The target is a 14-3-3 domain-containing protein from Pentapetalae: MIAEFKVGNEHKDAAEDTMIAYKAAQDIALTELAPTHPIRLGLALNFSVFYYEILNASEKACSMAKQAFEEAIAELDTLGEESYKDSTLIMQLLRDNLILWTSDMQVLHFFK

The starting binder is an antibody Fv: VH: EVQLLESGGGLVQPGGSLRLSCAASGFSFSGSRMNWVRQAPGKGLEWVSSISSSGGSTYYADSVKGRFTISRDNSKNTLYLQMNSLRAEDTAVYYCAGSVDRGLFYVWGQGTTVTVSS VL: DIQMTQSPSSLSASVGDRVTITCRSSQRISGYLNWYQQKPGKAPKLLIFVASMLRSGVPSRFRGSGSETDFTLTISGLQPEDSATYYCQQDNSFLLTFGGGTKVEIK

Predicted starting complex, target first:
Amino acid sequence: MIAEFKVGNEHKDAAEDTMIAYKAAQDIALTELAPTHPIRLGLALNFSVFYYEILNASEKACSMAKQAFEEAIAELDTLGEESYKDSTLIMQLLRDNLILWTSDMQVLHFFK
Amino acid sequence: EVQLLESGGGLVQPGGSLRLSCAASGFSFSGSRMNWVRQAPGKGLEWVSSISSSGGSTYYADSVKGRFTISRDNSKNTLYLQMNSLRAEDTAVYYCAGSVDRGLFYVWGQGTTVTVSS
Amino acid sequence: DIQMTQSPSSLSASVGDRVTITCRSSQRISGYLNWYQQKPGKAPKLLIFVASMLRSGVPSRFRGSGSETDFTLTISGLQPEDSATYYCQQDNSFLLTFGGGTKVEIK
């Protein structure tokens, strides 16, 4: 969010700081939380959006979202009763973003 | 391991009724949308019905609407299909399937056979 | 309802061949298209989701492509174990529909 409202060099510096924060959070989530945990899934969603919207790295955004979705599917037996609604919602959002981003990538490739 | 085991199939006469069951294990049944998909002998796959994780929303193919009722018991990890007013064209293998989103079928049972014949 | 039309209904090919299966929807479904493989006497299994994303563990010789209404499943370097019936399926609607299937046989 903060990176989207800054101009020039401040936008680049804010994006770099945001990247550092996301990577630190990702390291913790991958070691501490199951693939189906809503915090881990939510982080993957937000980090992938950051790649797509801010860094204009659509292939990495798709790869990250796909990996999070697939890891959750493979470990659905870890889905707890108290968190399953949040986790399944975030999985749906990951899939919706993949559909959107795949369509955009096709359009971009067409104009190149 | 995730498993879905259907039961309750059999031979029934036209106009009869059957109740199918699907026992689920190895995943959070209460967190998953559940579905029935059927396949007539020598034919393709046909979606029959879906039910939301809570049981609050149900959907039916036009071919079964008004005759079939999908339900679930999350305390028993069991999905049901009540089939009434059965017809010859309902003859099929009935699969239980778990999905995410509207209908991404990521897990399937092995099916139970329903034969509707006089 | 969204009608899904698959072609061909069947095909016969040799090991190593490139095989192409098409799926056309009667309405735009964006990328809400899934592909399933079914071997005789067995339940279907998910192969591809989001039109082009391979499920984990699916061999890279499978490729999905397409958007909107026209979709393709390609098998490059056909193997004996790929002998099966393949189905496309849309979940753009809560009223789900499958294509009619394509039976792939090895010569």

The site is mostly helical, with hydrophobic Phe69, Ile73, Leu76, Leu98 and Ile99 among charged Lys66, Glu70, Arg95 and Asp96. Binder residues are marked heavy or light and numbered sequentially along each chain; unmarked residues are the target's. All structures and binding outcomes here are computed, not measured.

## Step 1

Heavy Ser53 grazes Tyr84, and light Asp91 forms a salt bridge with Arg95. Is mutating heavy Ser53 to Glu and light Asp91 to Arg neutral for binding?

No, it is predicted to be very detrimental, with no reliable pose. Charge repulsion with Arg95 is a likely contributor.

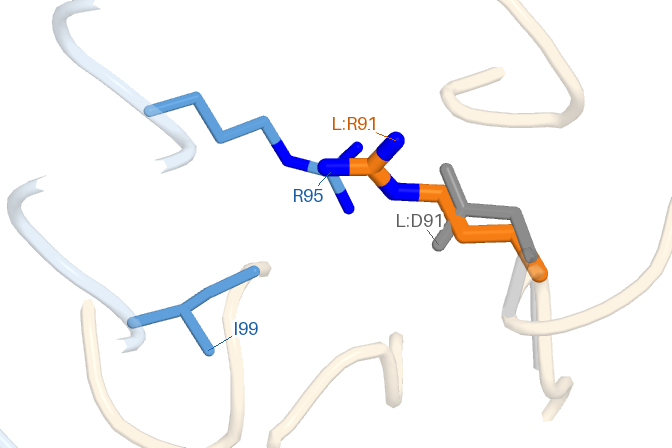
Light Asp91 to Arg is overlaid on the earlier pose near Arg95 and Ile99, with the old side chain gray, the new orange and the target blue. Only one of the repeated predictions is pictured each time, with dashes for its possible hydrogen bonds; some don't hold up in repeat predictions, and the text doesn't count them.

## Step 2

Light Ser30 brushes Ile99, while light Arg55 brushes Glu70 and Ile73. Do light Ser30 to Lys and light Arg55 to Gln make a better, worse or equivalent binder?

A worse one, by prediction, and its placement is uncertain. Removing a positive charge near Glu70 may contribute.

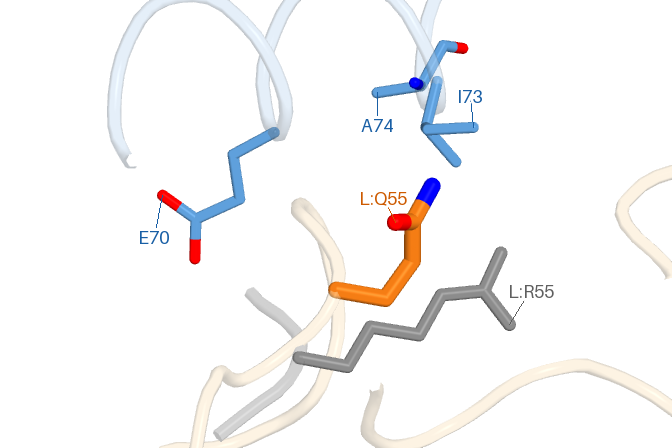
Light Arg55 to Gln is shown with Glu70, Ile73 and Ala74.

## Step 3

Heavy Gly31 skims Tyr84 and Thr88, and light Gly31 skims Ile99. Do heavy Gly31 to Ile and light Gly31 to Asp improve affinity?

No, predicted affinity drops sharply, and no dependable pose emerges. Isoleucine may crowd its loop, or aspartate may sit poorly beside nonpolar Ile99.

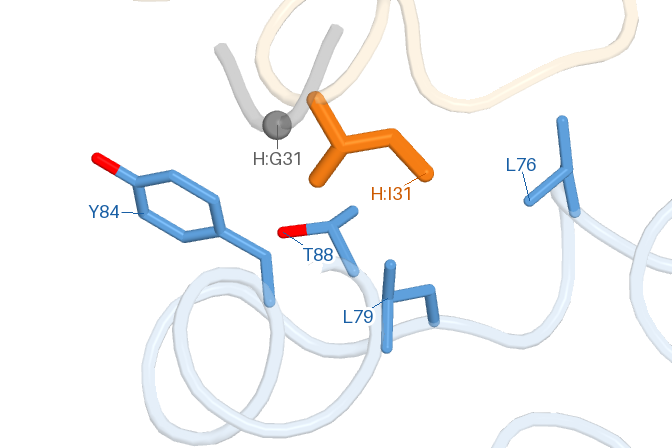
Heavy Gly31 to Ile is shown with Leu76, Leu79, Tyr84 and Thr88.

## Step 4

Heavy Asp101 touches Gln92 and pairs with Arg95, and heavy Leu104 rests against Phe69 and Arg95. Light Tyr32 touches Ile99 and hydrogen-bonds to Asp96, while light Arg55 grazes Glu70 and Ile73. Is binding diminished by heavy Asp101 to Pro, heavy Leu104 to Phe, light Tyr32 to Ala and light Arg55 to His?

Yes, modelled binding is greatly diminished. The pose is unresolved, but proline and alanine cannot supply the old salt bridge and hydrogen bond, which probably matters.

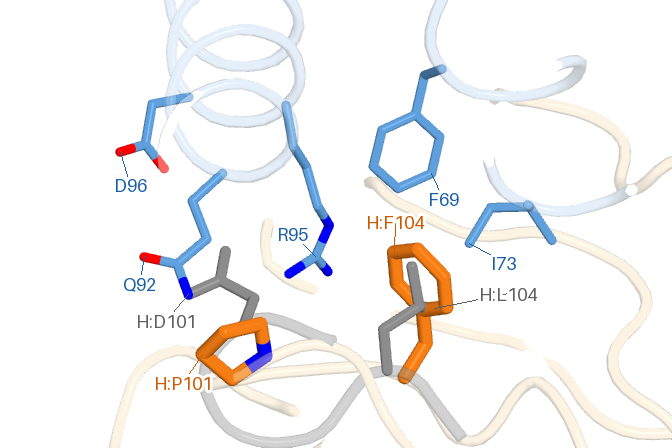
Heavy Asp101 to Pro and heavy Leu104 to Phe are overlaid on the earlier pose near Phe69, Gln92, Arg95 and Asp96.

## Step 5

Heavy Ser28 contacts Leu79, and light Phe49, a framework residue, lies against Phe69 and Glu70. Does binding survive heavy Ser28 to Ile and light Phe49 to Tyr intact?

No, it is predicted to weaken. Without a trustworthy pose, contacts cannot explain why. The starting design remains the baseline.

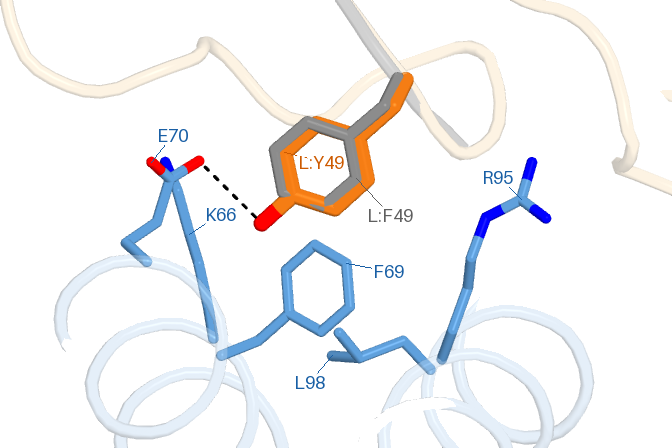
Light Phe49 to Tyr is shown with Lys66, Phe69, Glu70, Arg95 and Leu98.

## Step 6

Heavy Ser30 skims Glu81 and Tyr84, and light Gly31 skims Ile99. Light Phe49 contacts Phe69 and Glu70, and light Ser56 makes a backbone hydrogen bond to Glu70. Would a variant with heavy Ser30 to Leu, light Gly31 to Ala, light Phe49 to Trp and light Ser56 to Phe bind less well than the baseline?

No, it is expected to bind far better, and it becomes the baseline. Light Trp49 spans Lys66, Phe69, Glu70, Arg95 and Leu98 and hydrogen-bonds to Glu70. Light Phe56 covers Gln67, Glu70 and Glu71, light Ala31 meets Ile99, and heavy Leu30 meets Tyr84. Arg95 gains contact with light Tyr32 but loses a hydrogen bond to light Asn34. Broader aromatic packing plausibly helps, though no mutation is isolated.

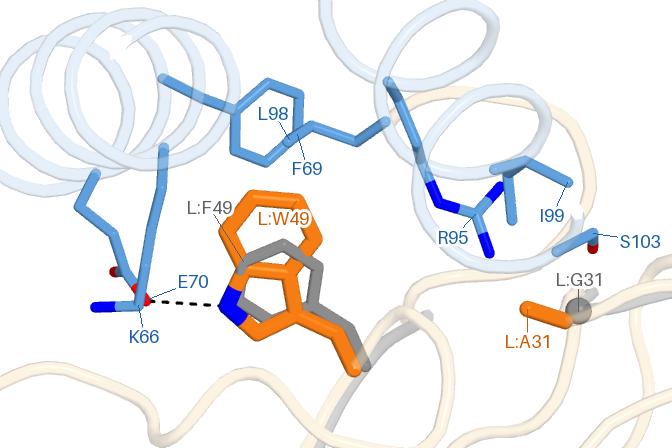
Light Phe49 to Trp and light Gly31 to Ala are shown with Lys66, Phe69, Glu70, Arg95, Leu98 and Ile99.

## Step 7

Heavy Val100 sits against Phe69, Ile73 and Met91, and light Ala31 against Ile99. Are heavy Val100 to Ile and light Ala31 to Lys neutral together?

No, they are computed to be detrimental. Light Lys31 adds hydrogen bonds to Thr102, but heavy Ile100 loses Ile73. Exposed hydrogen bonds may not repay a poorer hydrophobic fit.

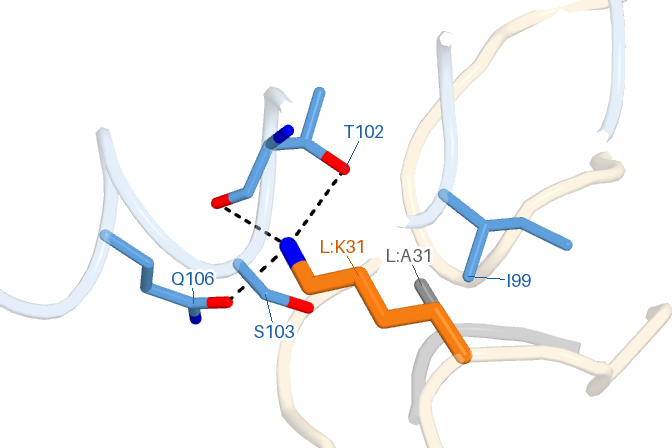
Light Ala31 to Lys is shown with Ile99, Thr102, Ser103 and Gln106.

## Step 8

Heavy Ser54 has no consistent target contact, while heavy Tyr106 touches Ile73 and Leu76. Is the binder better, worse or equivalent with heavy Ser54 to Asp and heavy Tyr106 to Leu?

Better, by prediction, and both mutations join the baseline. Heavy Leu106 keeps only Ile73, while light Arg55 gains a salt bridge with Glu70. The smaller side chain may allow that pairing.

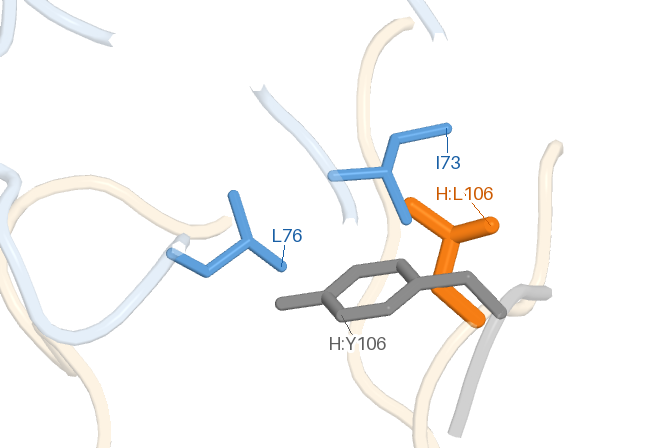
Heavy Tyr106 to Leu is shown with Ile73 and Leu76.

## Step 9

In CDR-H1, heavy Gly26 grazes Asp77 and heavy Arg33 makes no lasting contact. Do heavy Gly26 to Pro and heavy Arg33 to Tyr improve affinity?

Yes, predicted affinity improves, and both carry forward. Neither gains contacts itself, but heavy Val2 now meets Leu76 and Asp77, and heavy Val100 reaches Thr88. The benefit may be indirect, perhaps through a stiffer loop.

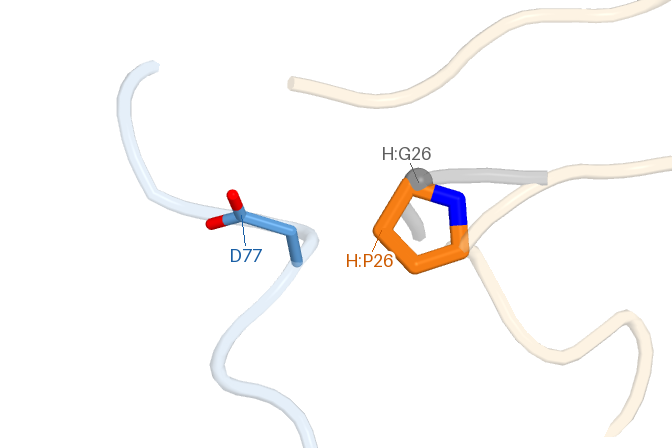
Heavy Gly26 to Pro is shown with Asp77.

## Step 10

Heavy Leu30 now lacks a stable contact, and heavy Leu106 touches Ile73. Light Ala31 meets Ile99 and Thr102, and light Phe56 meets Gln67 and Glu70. Is binding diminished by heavy Leu30 to Phe, heavy Leu106 to Met, light Ala31 to Tyr and light Phe56 to Leu?

Yes, modelled binding falls steeply. Heavy Phe30 reaches Tyr84 and heavy Met106 keeps Ile73, but light Leu56 loses Gln67. Light Tyr31 trades Ile99 for Ser103 and Gln106, and its bulk may displace light Tyr32, which lets go of Arg95 and Asp96.

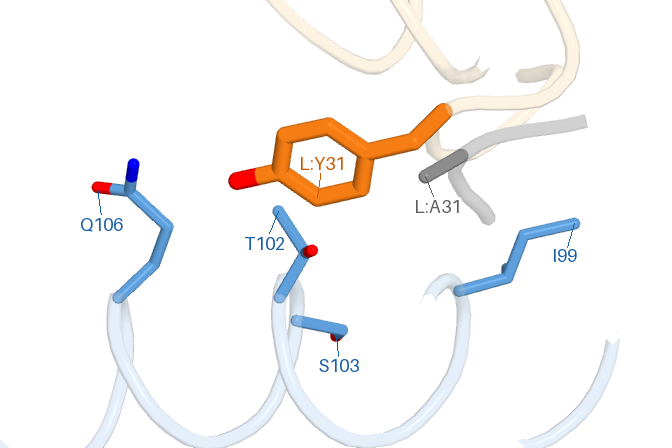
Light Ala31 to Tyr is shown with Ile99, Thr102, Ser103 and Gln106.

## Step 11

Heavy Leu30 has no regular partner, whereas light Arg55 pairs with Glu70 and touches Ile73. Does binding survive heavy Leu30 to Ser and light Arg55 to Leu intact?

No, it is predicted to weaken greatly. Heavy Ser30 contacts Tyr84, but light Leu55 only brushes Glu70 and Ile73. The missing salt bridge is a likely cause, consistent with step 2.

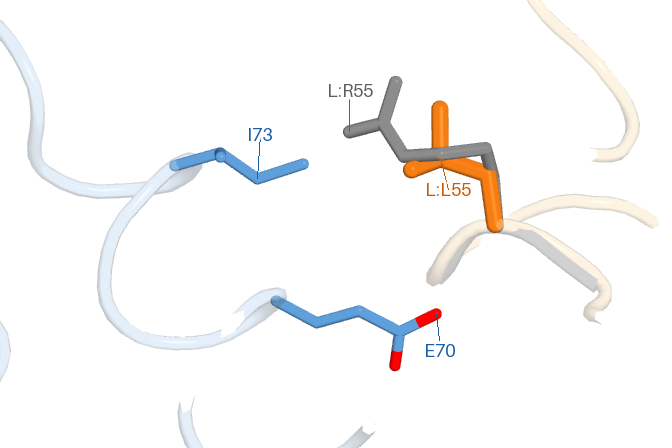
Light Arg55 to Leu is shown with Glu70 and Ile73.

## Step 12

Light Trp49 reaches from Lys66 across to Leu98, and light Phe56 covers Gln67 and Glu70. Heavy Leu30 and light Phe94 lack persistent contacts. Would heavy Leu30 to Ser, light Trp49 to Phe, light Phe56 to Ser and light Phe94 to Leu give poorer binding than the baseline?

Yes, far poorer binding is expected. Heavy Ser30 touches Tyr84, but light Phe49 retains only its packing against Phe69 and Glu70, and light Ser56 only its backbone hydrogen bond. This partial reversal of step 6 suggests that the larger rings matter.

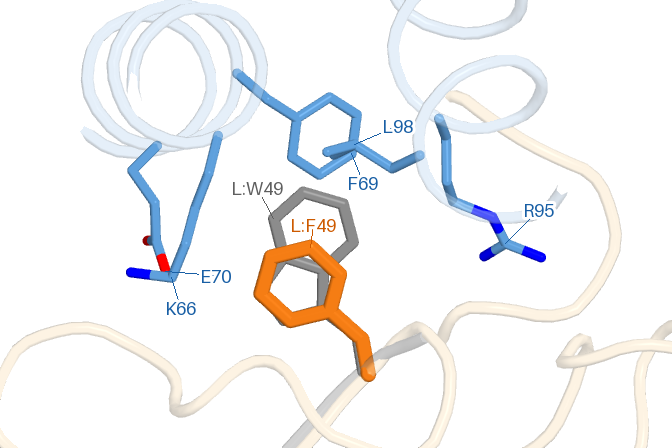
Light Trp49 to Phe is shown with Lys66, Phe69, Glu70, Arg95 and Leu98.

## Step 13

Heavy Phe27 touches Leu76, heavy Leu104 touches Phe69 and Arg95, and heavy Leu106 touches Ile73. Light Val50 meets Arg95, Leu98 and Ile99. Is combining heavy Phe27 to Met, heavy Leu104 to Val, heavy Leu106 to Val and light Val50 to Leu neutral?

No, it is computed to be highly detrimental. Heavy Val106 and light Leu50 keep their partners, but heavy Met27 loses Leu76 and heavy Val104 loses Phe69. Backbone hydrogen bonds from CDR-H3 to Gln92 and Arg95 also disappear. Thinner hydrophobic packing may loosen that loop.

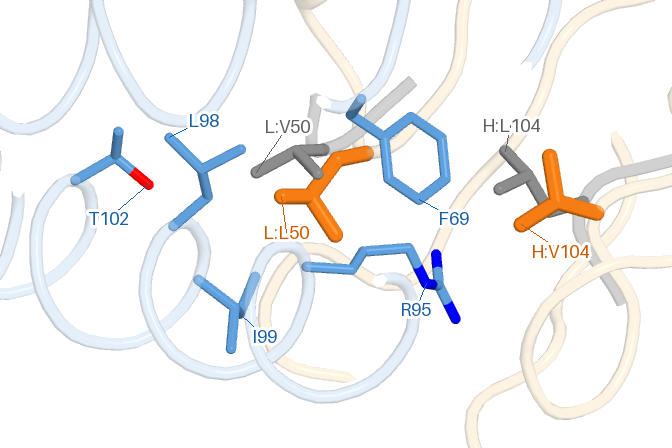
Light Val50 to Leu and heavy Leu104 to Val are shown with Phe69, Arg95, Leu98 and Ile99.

## Step 14

Heavy Leu104 lies against Phe69 and Arg95, and light Met53 against Lys66. Do heavy Leu104 to Ser and light Met53 to Pro make a better, worse or equivalent binder?

A much worse one is predicted, with no settled pose. Serine is probably too small and polar to cover Phe69, and proline may distort CDR-L2.

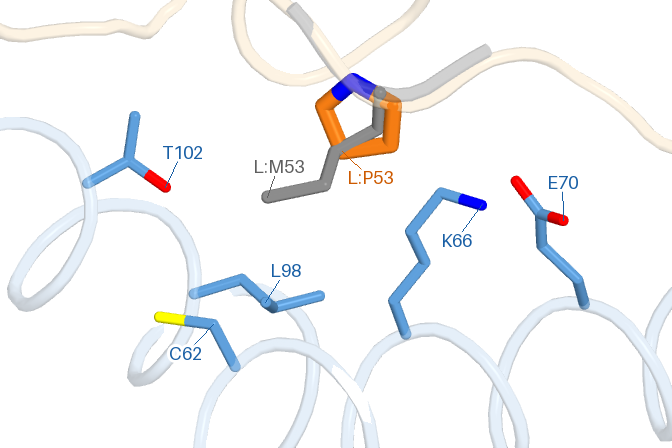
Light Met53 to Pro is shown with Cys62, Lys66, Glu70, Leu98 and Thr102.

## Step 15

Heavy Phe27 contacts Leu76, and heavy Leu104 contacts Phe69 and Arg95. Do heavy Phe27 to Trp and heavy Leu104 to Phe improve affinity?

No, predicted affinity holds about steady, and the baseline stays. Heavy Phe104 keeps both partners, while heavy Trp27 loses Leu76. New light-chain contacts with Glu70, Ser103 and Gln106 may offset the heavy chain's losses.

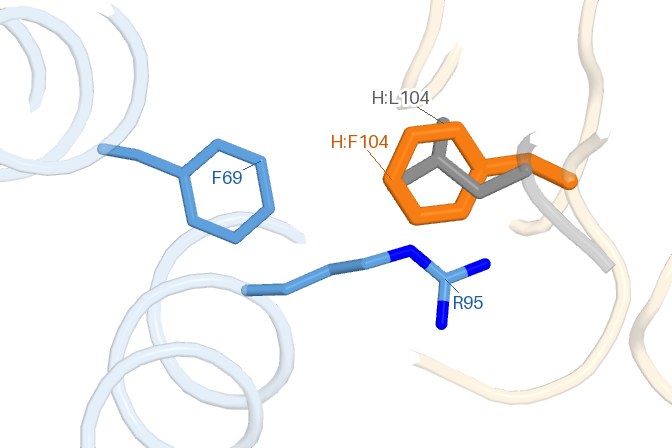
Heavy Leu104 to Phe is shown with Phe69 and Arg95.

## What the target wants

The best design combines steps 6, 8 and 9 and is predicted to bind far better than the start: VH: EVQLLESGGGLVQPGGSLRLSCAASPFSFLGSYMNWVRQAPGKGLEWVSSISSDGGSTYYADSVKGRFTISRDNSKNTLYLQMNSLRAEDTAVYYCAGSVDRGLFLVWGQGTTVTVSS VL: DIQMTQSPSSLSASVGDRVTITCRSSQRISAYLNWYQQKPGKAPKLLIWVASMLRFGVPSRFRGSGSETDFTLTISGLQPEDSATYYCQQDNSFLLTFGGGTKVEIK

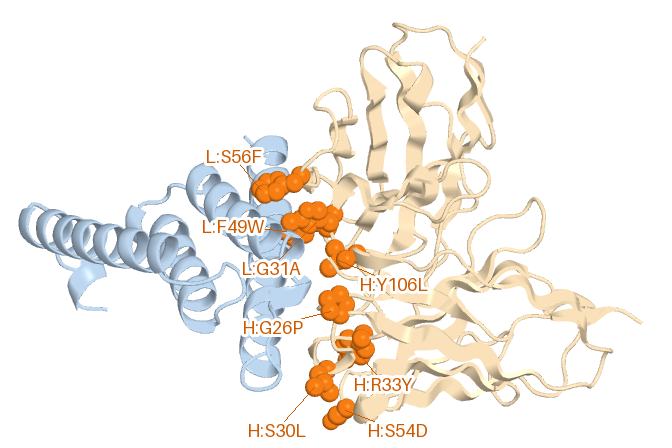
The final complex shows the target in pale blue, the binder in pale orange and the mutated side chains as orange spheres.

The predictions favor broad aromatics at light Trp49 and light Phe56 around Glu70, with light Arg55 supplying the opposite charge. They favor the acids heavy Asp101 and light Asp91 at Arg95, light Tyr32 bonding to Asp96, and small light Ala31 beside Ile99. Heavy Phe27, Val100, Leu104 and Leu106 cover the target's hydrophobic Phe69, Ile73 and Leu76, and phenylalanine also appears tolerable at heavy 104.

They disfavor variants that reverse the charge at light 91, remove it at light 55, shrink heavy 104, or put charge or bulk at light 31. Because every step combines mutations, each of these single-position preferences is an inference.